# Substitutions in a nanobody against a nucleotidyltransferase domain-containing protein

The target, from Thermoproteota: MRYYRLDWREREALMEKLRDRVSADGGIVFAYVHGGFLRREFFRDVDVAVWIRDEGEAFQYAVDFSVRLEEELGLPVDVQVLNEAPLPFKFHVFTGGRLIFSRDEELRLRILEGAVKEYLDFKFLTSLIARLA

The starting binder, a 122-residue nanobody: QVQLVESGGGVVQAGGSLRLSCAASGSTDNILVMAWYRQAPGNVRRLVAAIQTSDNKTNYEDSVRGRFTISRDNAENTVSLQMNSLKPEDTAIYYCNVLQSSSRTGSLEPSWGQGTQVTVSS

The predicted pose of the binder on its target:
Amino acid sequence: MRYYRLDWREREALMEKLRDRVSADGGIVFAYVHGGFLRREFFRDVDVAVWIRDEGEAFQYAVDFSVRLEEELGLPVDVQVLNEAPLPFKFHVFTGGRLIFSRDEELRLRILEGAVKEYLDFKFLTSLIARLA
Amino acid sequence: QVQLVESGGGVVQAGGSLRLSCAASGSTDNILVMAWYRQAPGNVRRLVAAIQTSDNKTNYEDSVRGRFTISRDNAENTVSLQMNSLKPEDTAIYYCNVLQSSSRTGSLEPSWGQGTQVTVSS
């Protein structure tokens, strides 16, 4: 099991490289980095969550783009597609991630608001159900 | 940085009413949700009511539904909580909260007011 440890300057340099590579792909609307890379002294990979124009390309981004980014950055990268991801994952990314790139801020904010709305509806519903049980 | 200024707390008899108000100022761009939380002694802070800024859709904790009304003034970034038919169980510190997309990180970040005490006596 391999862990990586980068100081703040190394992490910022990596973030800049990642931003450059992700933004060069016209099929990506916005991207967040999230997970242990942002928070832990030691991490296993870099998690990148992307919103893509064509959901039909989700597999290519999750698999092929991950492999290509790992080769270029020299450490493991895990690309996740947000478009149809489960709400808990979206909320995790949006509350704990860091936006590295966006070409459509109006859409991004609308998506954030939608995730919050869905979360609030779910939270109140599950709280009510638990009370009745 | 968003600054939240709360007002309207106090002591009231059971069955009475209070209106809490909270004004957001400073960096108020991209506020997505405004809300009230409350915390009774020895308990965790819990969501009481929330209002979406885009369409004013509201959500309420079941125990306050029909008694409390959240509303806001879009032009002034002010959120209010009208609390009617108050019960001793409503005694708590009430906190104003906004949820905003951070200009620094793009992530959802909460901001909190200082809290205002509401005490409902028998």

Numbering runs sequentially along each chain, without an antibody scheme. The site is largely helical, including target residues F91 to T95 and a face running from R108 to R131. A loop residue, G97, and the strand residues Y32, R98 and L99 complete it. None of these binders has been made or tested, so every structure and binding effect is a prediction.

## 1. V33F

V33F appears to improve predicted binding. In CDR1, the valine touches only target V116, whereas phenylalanine reaches E113, V116, K117 and L120. The ring probably helps by covering more of the helix, including the nonpolar stems of its charged residues. Binder S107 also gains contact with target T95. F33 is carried forward.

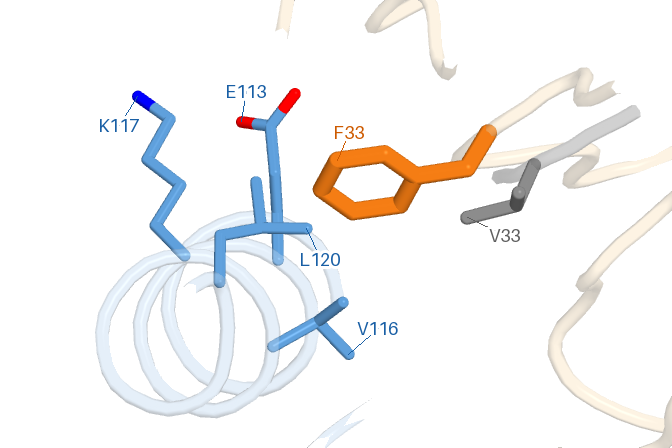
V33F beside target E113, V116, K117 and L120, with the old side chain gray, the new one orange and target residues blue. In every panel, a dashed line is a polar contact in that particular model; the description keeps to bonds found in a majority of the models.

## 2. T105G

Engineered into the best design so far, T105G greatly loosens modelled binding. This CDR3 position keeps its backbone hydrogen bond with target L99, but binder S107 loses its bond to the target's G97 backbone. Glycine is flexible, so threonine may be steadying the loop. T105 stays.

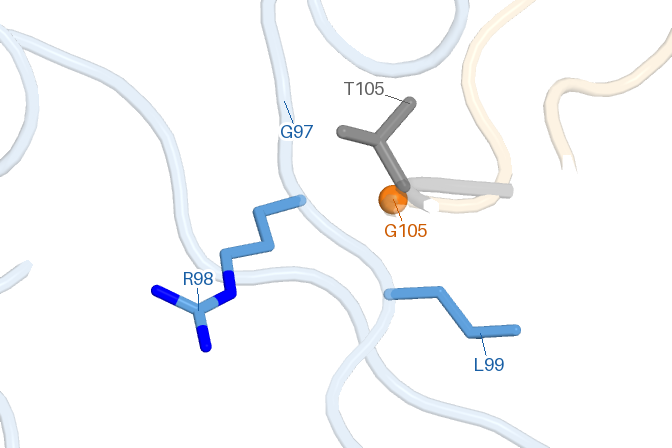
T105G with target G97, R98 and L99.

## 3. T105P and S107A

T105P with S107A, compared with the best design so far, is predicted to reduce affinity sharply. No reliable binding position emerges. Before, these CDR3 residues bonded to the backbones of target L99 and G97, respectively, and S107 touched T95. Proline lacks an amide hydrogen and alanine lacks a hydroxyl, so either could be responsible. Both are discarded.

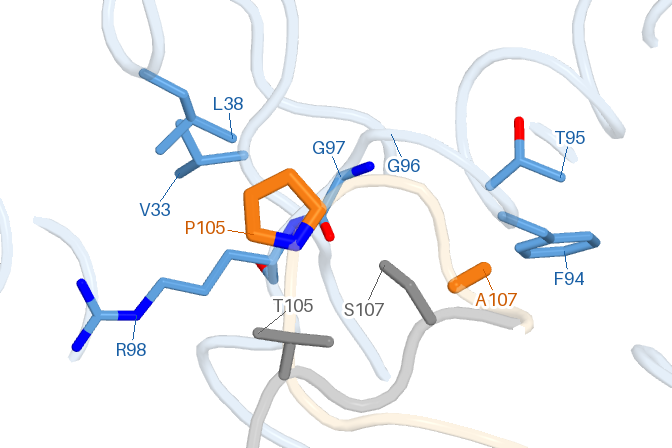
T105P and S107A laid onto the earlier pose, with target F94, T95, G96, G97 and R98.

## 4. L99R

L99R makes predicted binding much weaker. The binder's CDR3 leucine rests against target V116, and with arginine the complex cannot be modelled confidently. A charge is plausibly unwelcome on this nonpolar surface. The leucine stays.

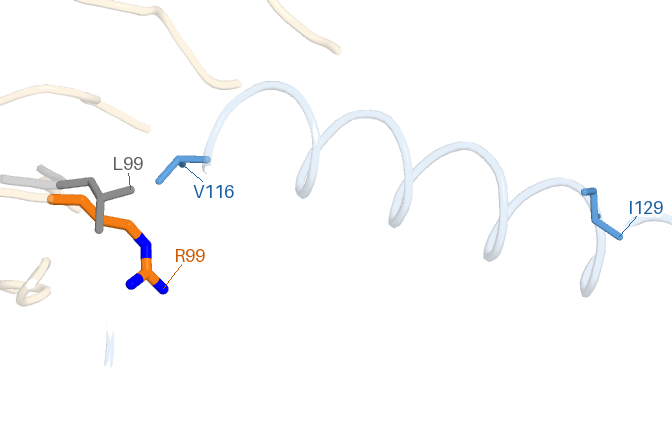
L99R with target V116 and I129.

## 5. Q52Y

For Q52Y, predicted affinity is essentially flat. The CDR2 glutamine only grazes target E113 and K117, while tyrosine lies against K117. Binder D55 gains a salt bridge to that lysine, but F33 loses contact with target E113. These changes may cancel, and the mutant is not adopted.

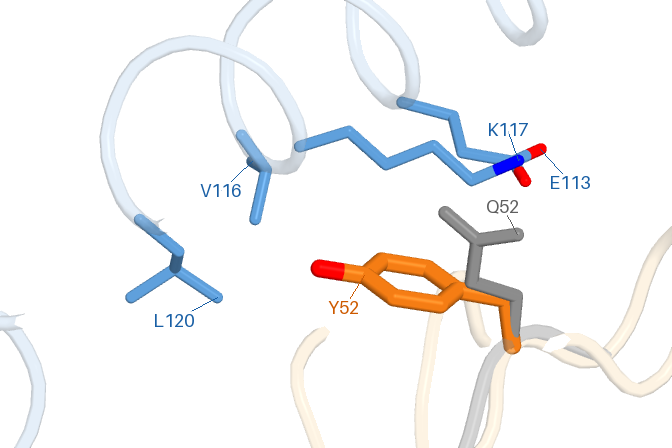
Q52Y with target E113, V116, K117 and L120.

## 6. G106R

Computationally, the G106R mutant binds far less favorably than the best design so far. The CDR3 glycine hydrogen-bonds through its backbone to target Y32 and R108; the arginine mutant has no dependable bound structure. Bulk, or a positive charge near target R108, could be the obstacle. G106 stays.

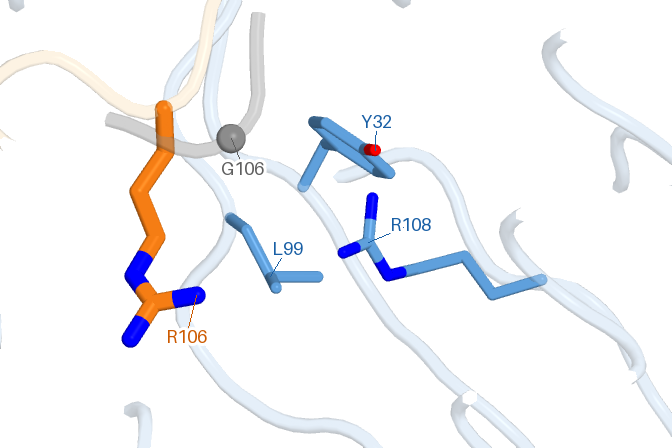
G106R with target Y32, L99 and R108.

## 7. G106E

G106E appears to impair predicted binding severely. Again, a complex with backbone bonds to target Y32 and R108 gives way to an uncertain one. Since both charges fare badly, limited room or a backbone shape suited to glycine is a likelier explanation than repulsion alone. Glutamate is rejected.

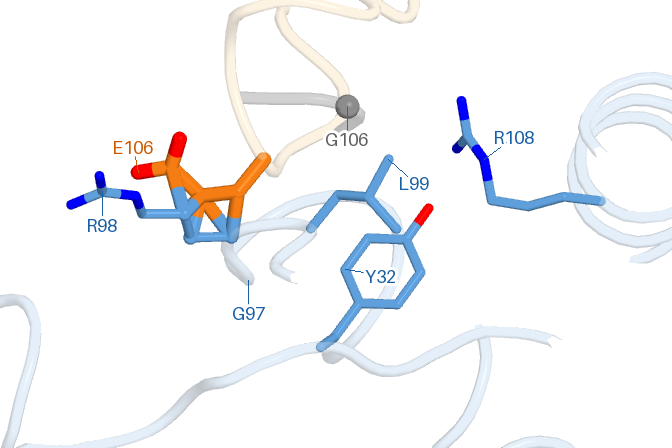
G106E with target Y32, G97, R98, L99 and R108.

## 8. F33I

Introduced into the best design so far, F33I loosens modelled binding. Isoleucine retains target V116 and L120 but loses E113 and K117. Being hydrophobic is apparently not enough, and the ring's breadth seems to matter. F33 stays.

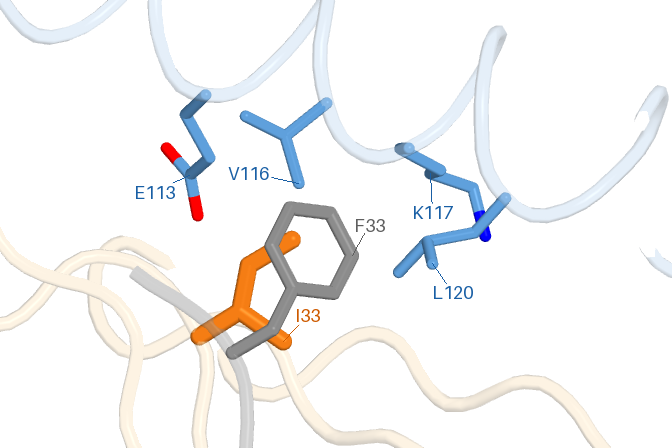
F33I with target E113, V116, K117 and L120.

## 9. Q52Y and S101Y

Q52Y with S101Y, compared with the best design so far, is predicted to enhance affinity. Where Q52 made only glancing contacts, Y52 lies against target K117 and D121 and hydrogen-bonds to D121. In CDR3, Y101 keeps the serine's hydrogen bond to target R108 and adds packing against L109 and L112.

The binder also shifts. Its L47 and A50 gain contact with target F124, and N59 bonds to D121, while its N30, L32 and L99 leave target L109, L112 and V116, respectively. Q52Y alone was neutral, so adding S101Y makes the difference, perhaps by supplying a ring while preserving a hydroxyl. It may still depend on Y52. Both are carried forward.

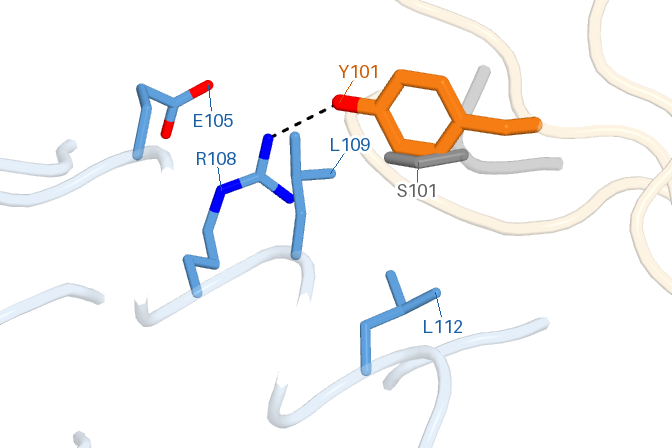
S101Y with target E105, R108, L109 and L112.

## 10. A35M

A35M makes predicted binding stronger. The CDR1 alanine has no consistent target contact, whereas methionine reaches target L120. Its long, flexible, nonpolar side chain probably fills a gap, outweighing the lost contact between binder S107 and target T95. M35 is carried forward.

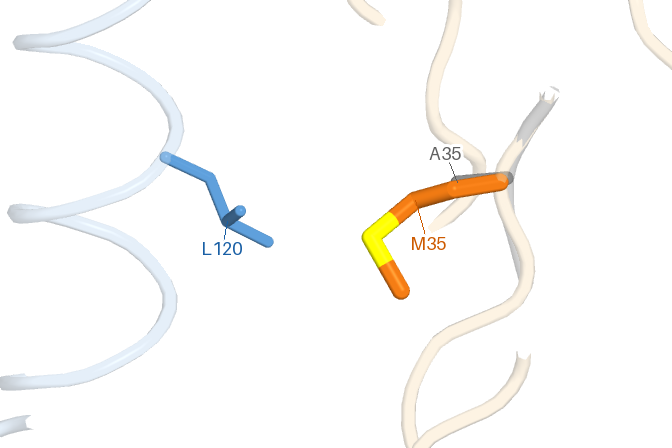
A35M with target L120.

## 11. S54Y

With S54Y, predicted affinity goes down. The CDR2 serine hydrogen-bonds to target E113, which tyrosine merely brushes. Its hydroxyl probably sits too far out to replace that bond. Elsewhere, target R131 gains a salt bridge with binder E61 but also comes near the like-charged binder R38. S54 stays.

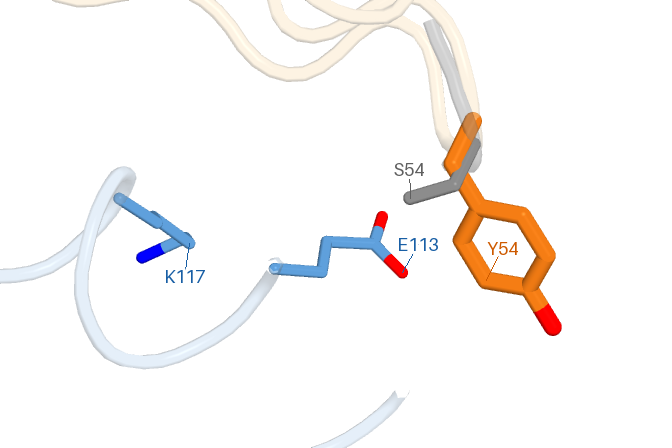
S54Y with target E113 and K117.

## 12. G106V

Computationally, the G106V mutant binds much less favorably than the best design so far. Valine touches target L99, but the backbone bonds to Y32 and R108 disappear, and a new salt bridge from binder E61 to target R131 does not compensate. Even an uncharged side chain seems to disturb this part of CDR3. G106 stays.

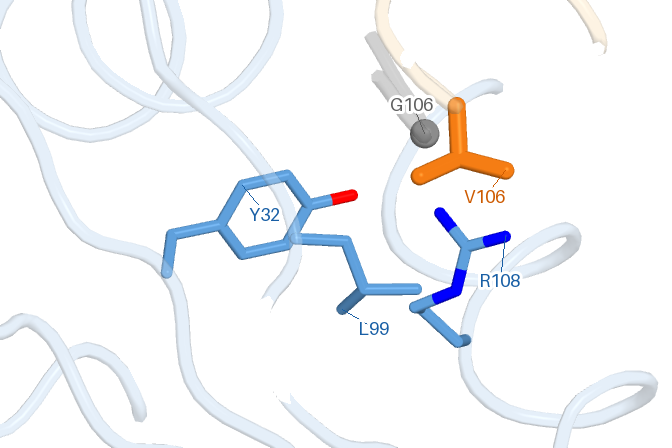
G106V with target Y32, L99 and R108.

## 13. L108F

L108F appears to leave predicted binding about the same. Both CDR3 residues make a backbone hydrogen bond with target F94 and touch L112 and V116. The ring adds target T95 and E113, but binder M35 loses target L120, possibly offsetting the gain. Binder L108 is retained.

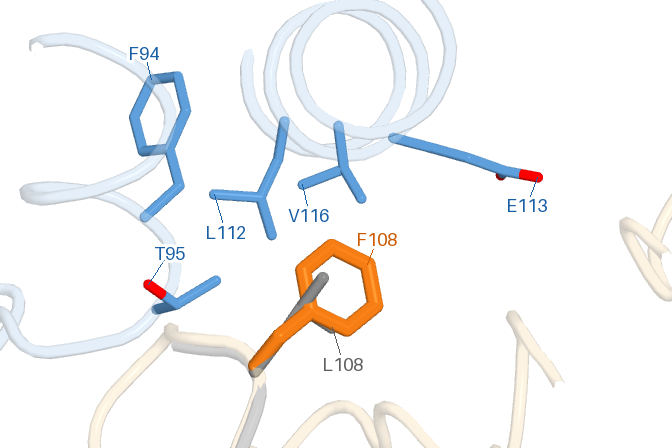
L108F with target F94, T95, L112, E113 and V116.

## 14. F33L

Placed in the best design so far, F33L loosens modelled binding. Leucine keeps target L120 but gives up E113, V116 and K117. Binder L32 picks up target E113, while M35 loses L120. As with valine and isoleucine, an aliphatic side chain seems unable to match the ring's coverage. F33 stays.

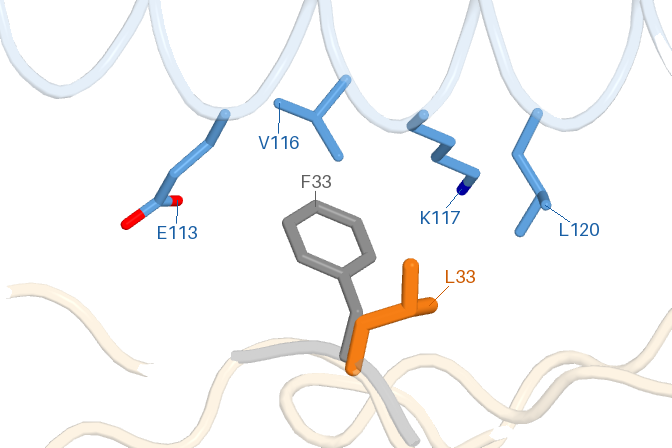
F33L with target E113, V116, K117 and L120.

## 15. N59M

N59M, compared with the best design so far, is predicted to reduce affinity. The CDR2 asparagine both touches target F124 and hydrogen-bonds to D121. Methionine keeps only the packing, and the missing polar partner is a likely cost. Binder F33 also loses target E113, while S63 gains R131. N59 stays.

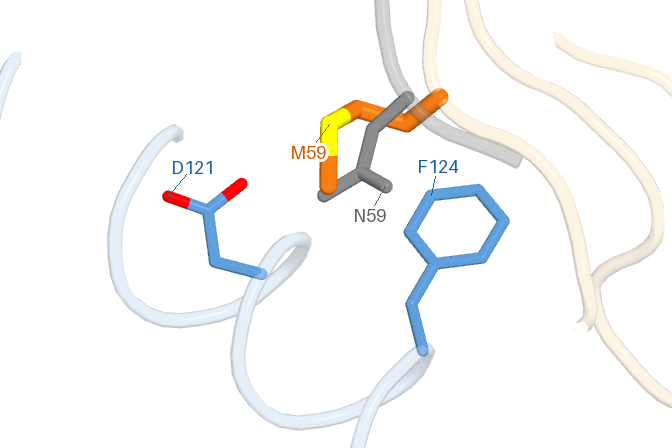
N59M with target D121 and F124.

## 16. G106R

G106R, now alongside M35, Y52 and Y101, makes predicted binding weaker. This time the backbone bonds to target Y32 and R108 survive. Arginine also touches target L99 and forms a salt bridge with E105, but sits near the positive R108. Repulsion may contribute, although the glutamate and valine results suggest a broader preference for having no side chain here. G106 stays.

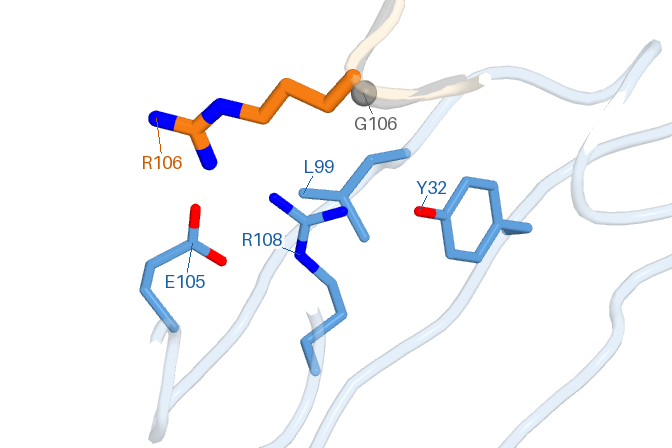
G106R with target Y32, L99, E105 and R108.

## What this target wants

The best design overall is mutant 10, carrying V33F, A35M, Q52Y and S101Y. It is predicted to bind far better than the starting nanobody, with a confidently modelled interface.

Its sequence: QVQLVESGGGVVQAGGSLRLSCAASGSTDNILFMMWYRQAPGNVRRLVAAIYTSDNKTNYEDSVRGRFTISRDNAENTVSLQMNSLKPEDTAIYYCNVLQYSSRTGSLEPSWGQGTQVTVSS

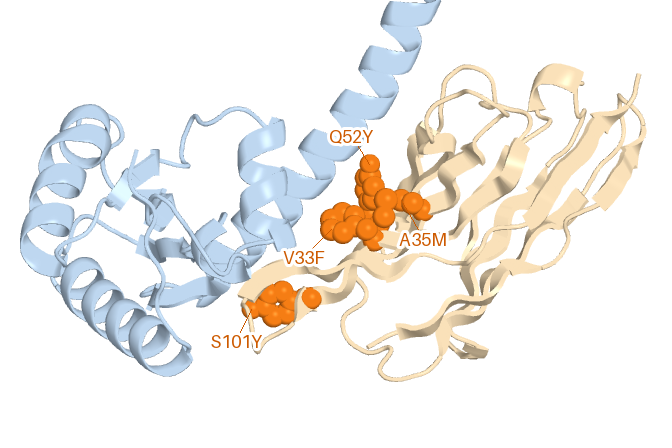
The final complex, with the target pale blue, the binder pale orange and side chains that differ from the start as orange spheres.

On the helical face, the predictions favor broad nonpolar coverage. Binder position 33 does best with an aromatic ring spanning target E113, V116, K117 and L120, and position 35 with a methionine reaching L120. Tyrosines at 52 and 101, favored as a pair, combine packing with hydrogen bonds to target D121 and R108. Binder position 108 accepts leucine or phenylalanine against target L112 and V116.

Short polar side chains are favored at binder S54 and N59, which bond to target E113 and D121. In CDR3, the models favor keeping T105, G106 and S107, whose hydrogen bonds hold the loop against target L99, Y32, R108 and G97.

The predictions argue against smaller aliphatic residues at binder position 33, arginine at 99, glycine at 105, the T105P and S107A pair, and every replacement tried for G106. They also disfavor trading the hydrogen bonds at 54 or 59 for bulk.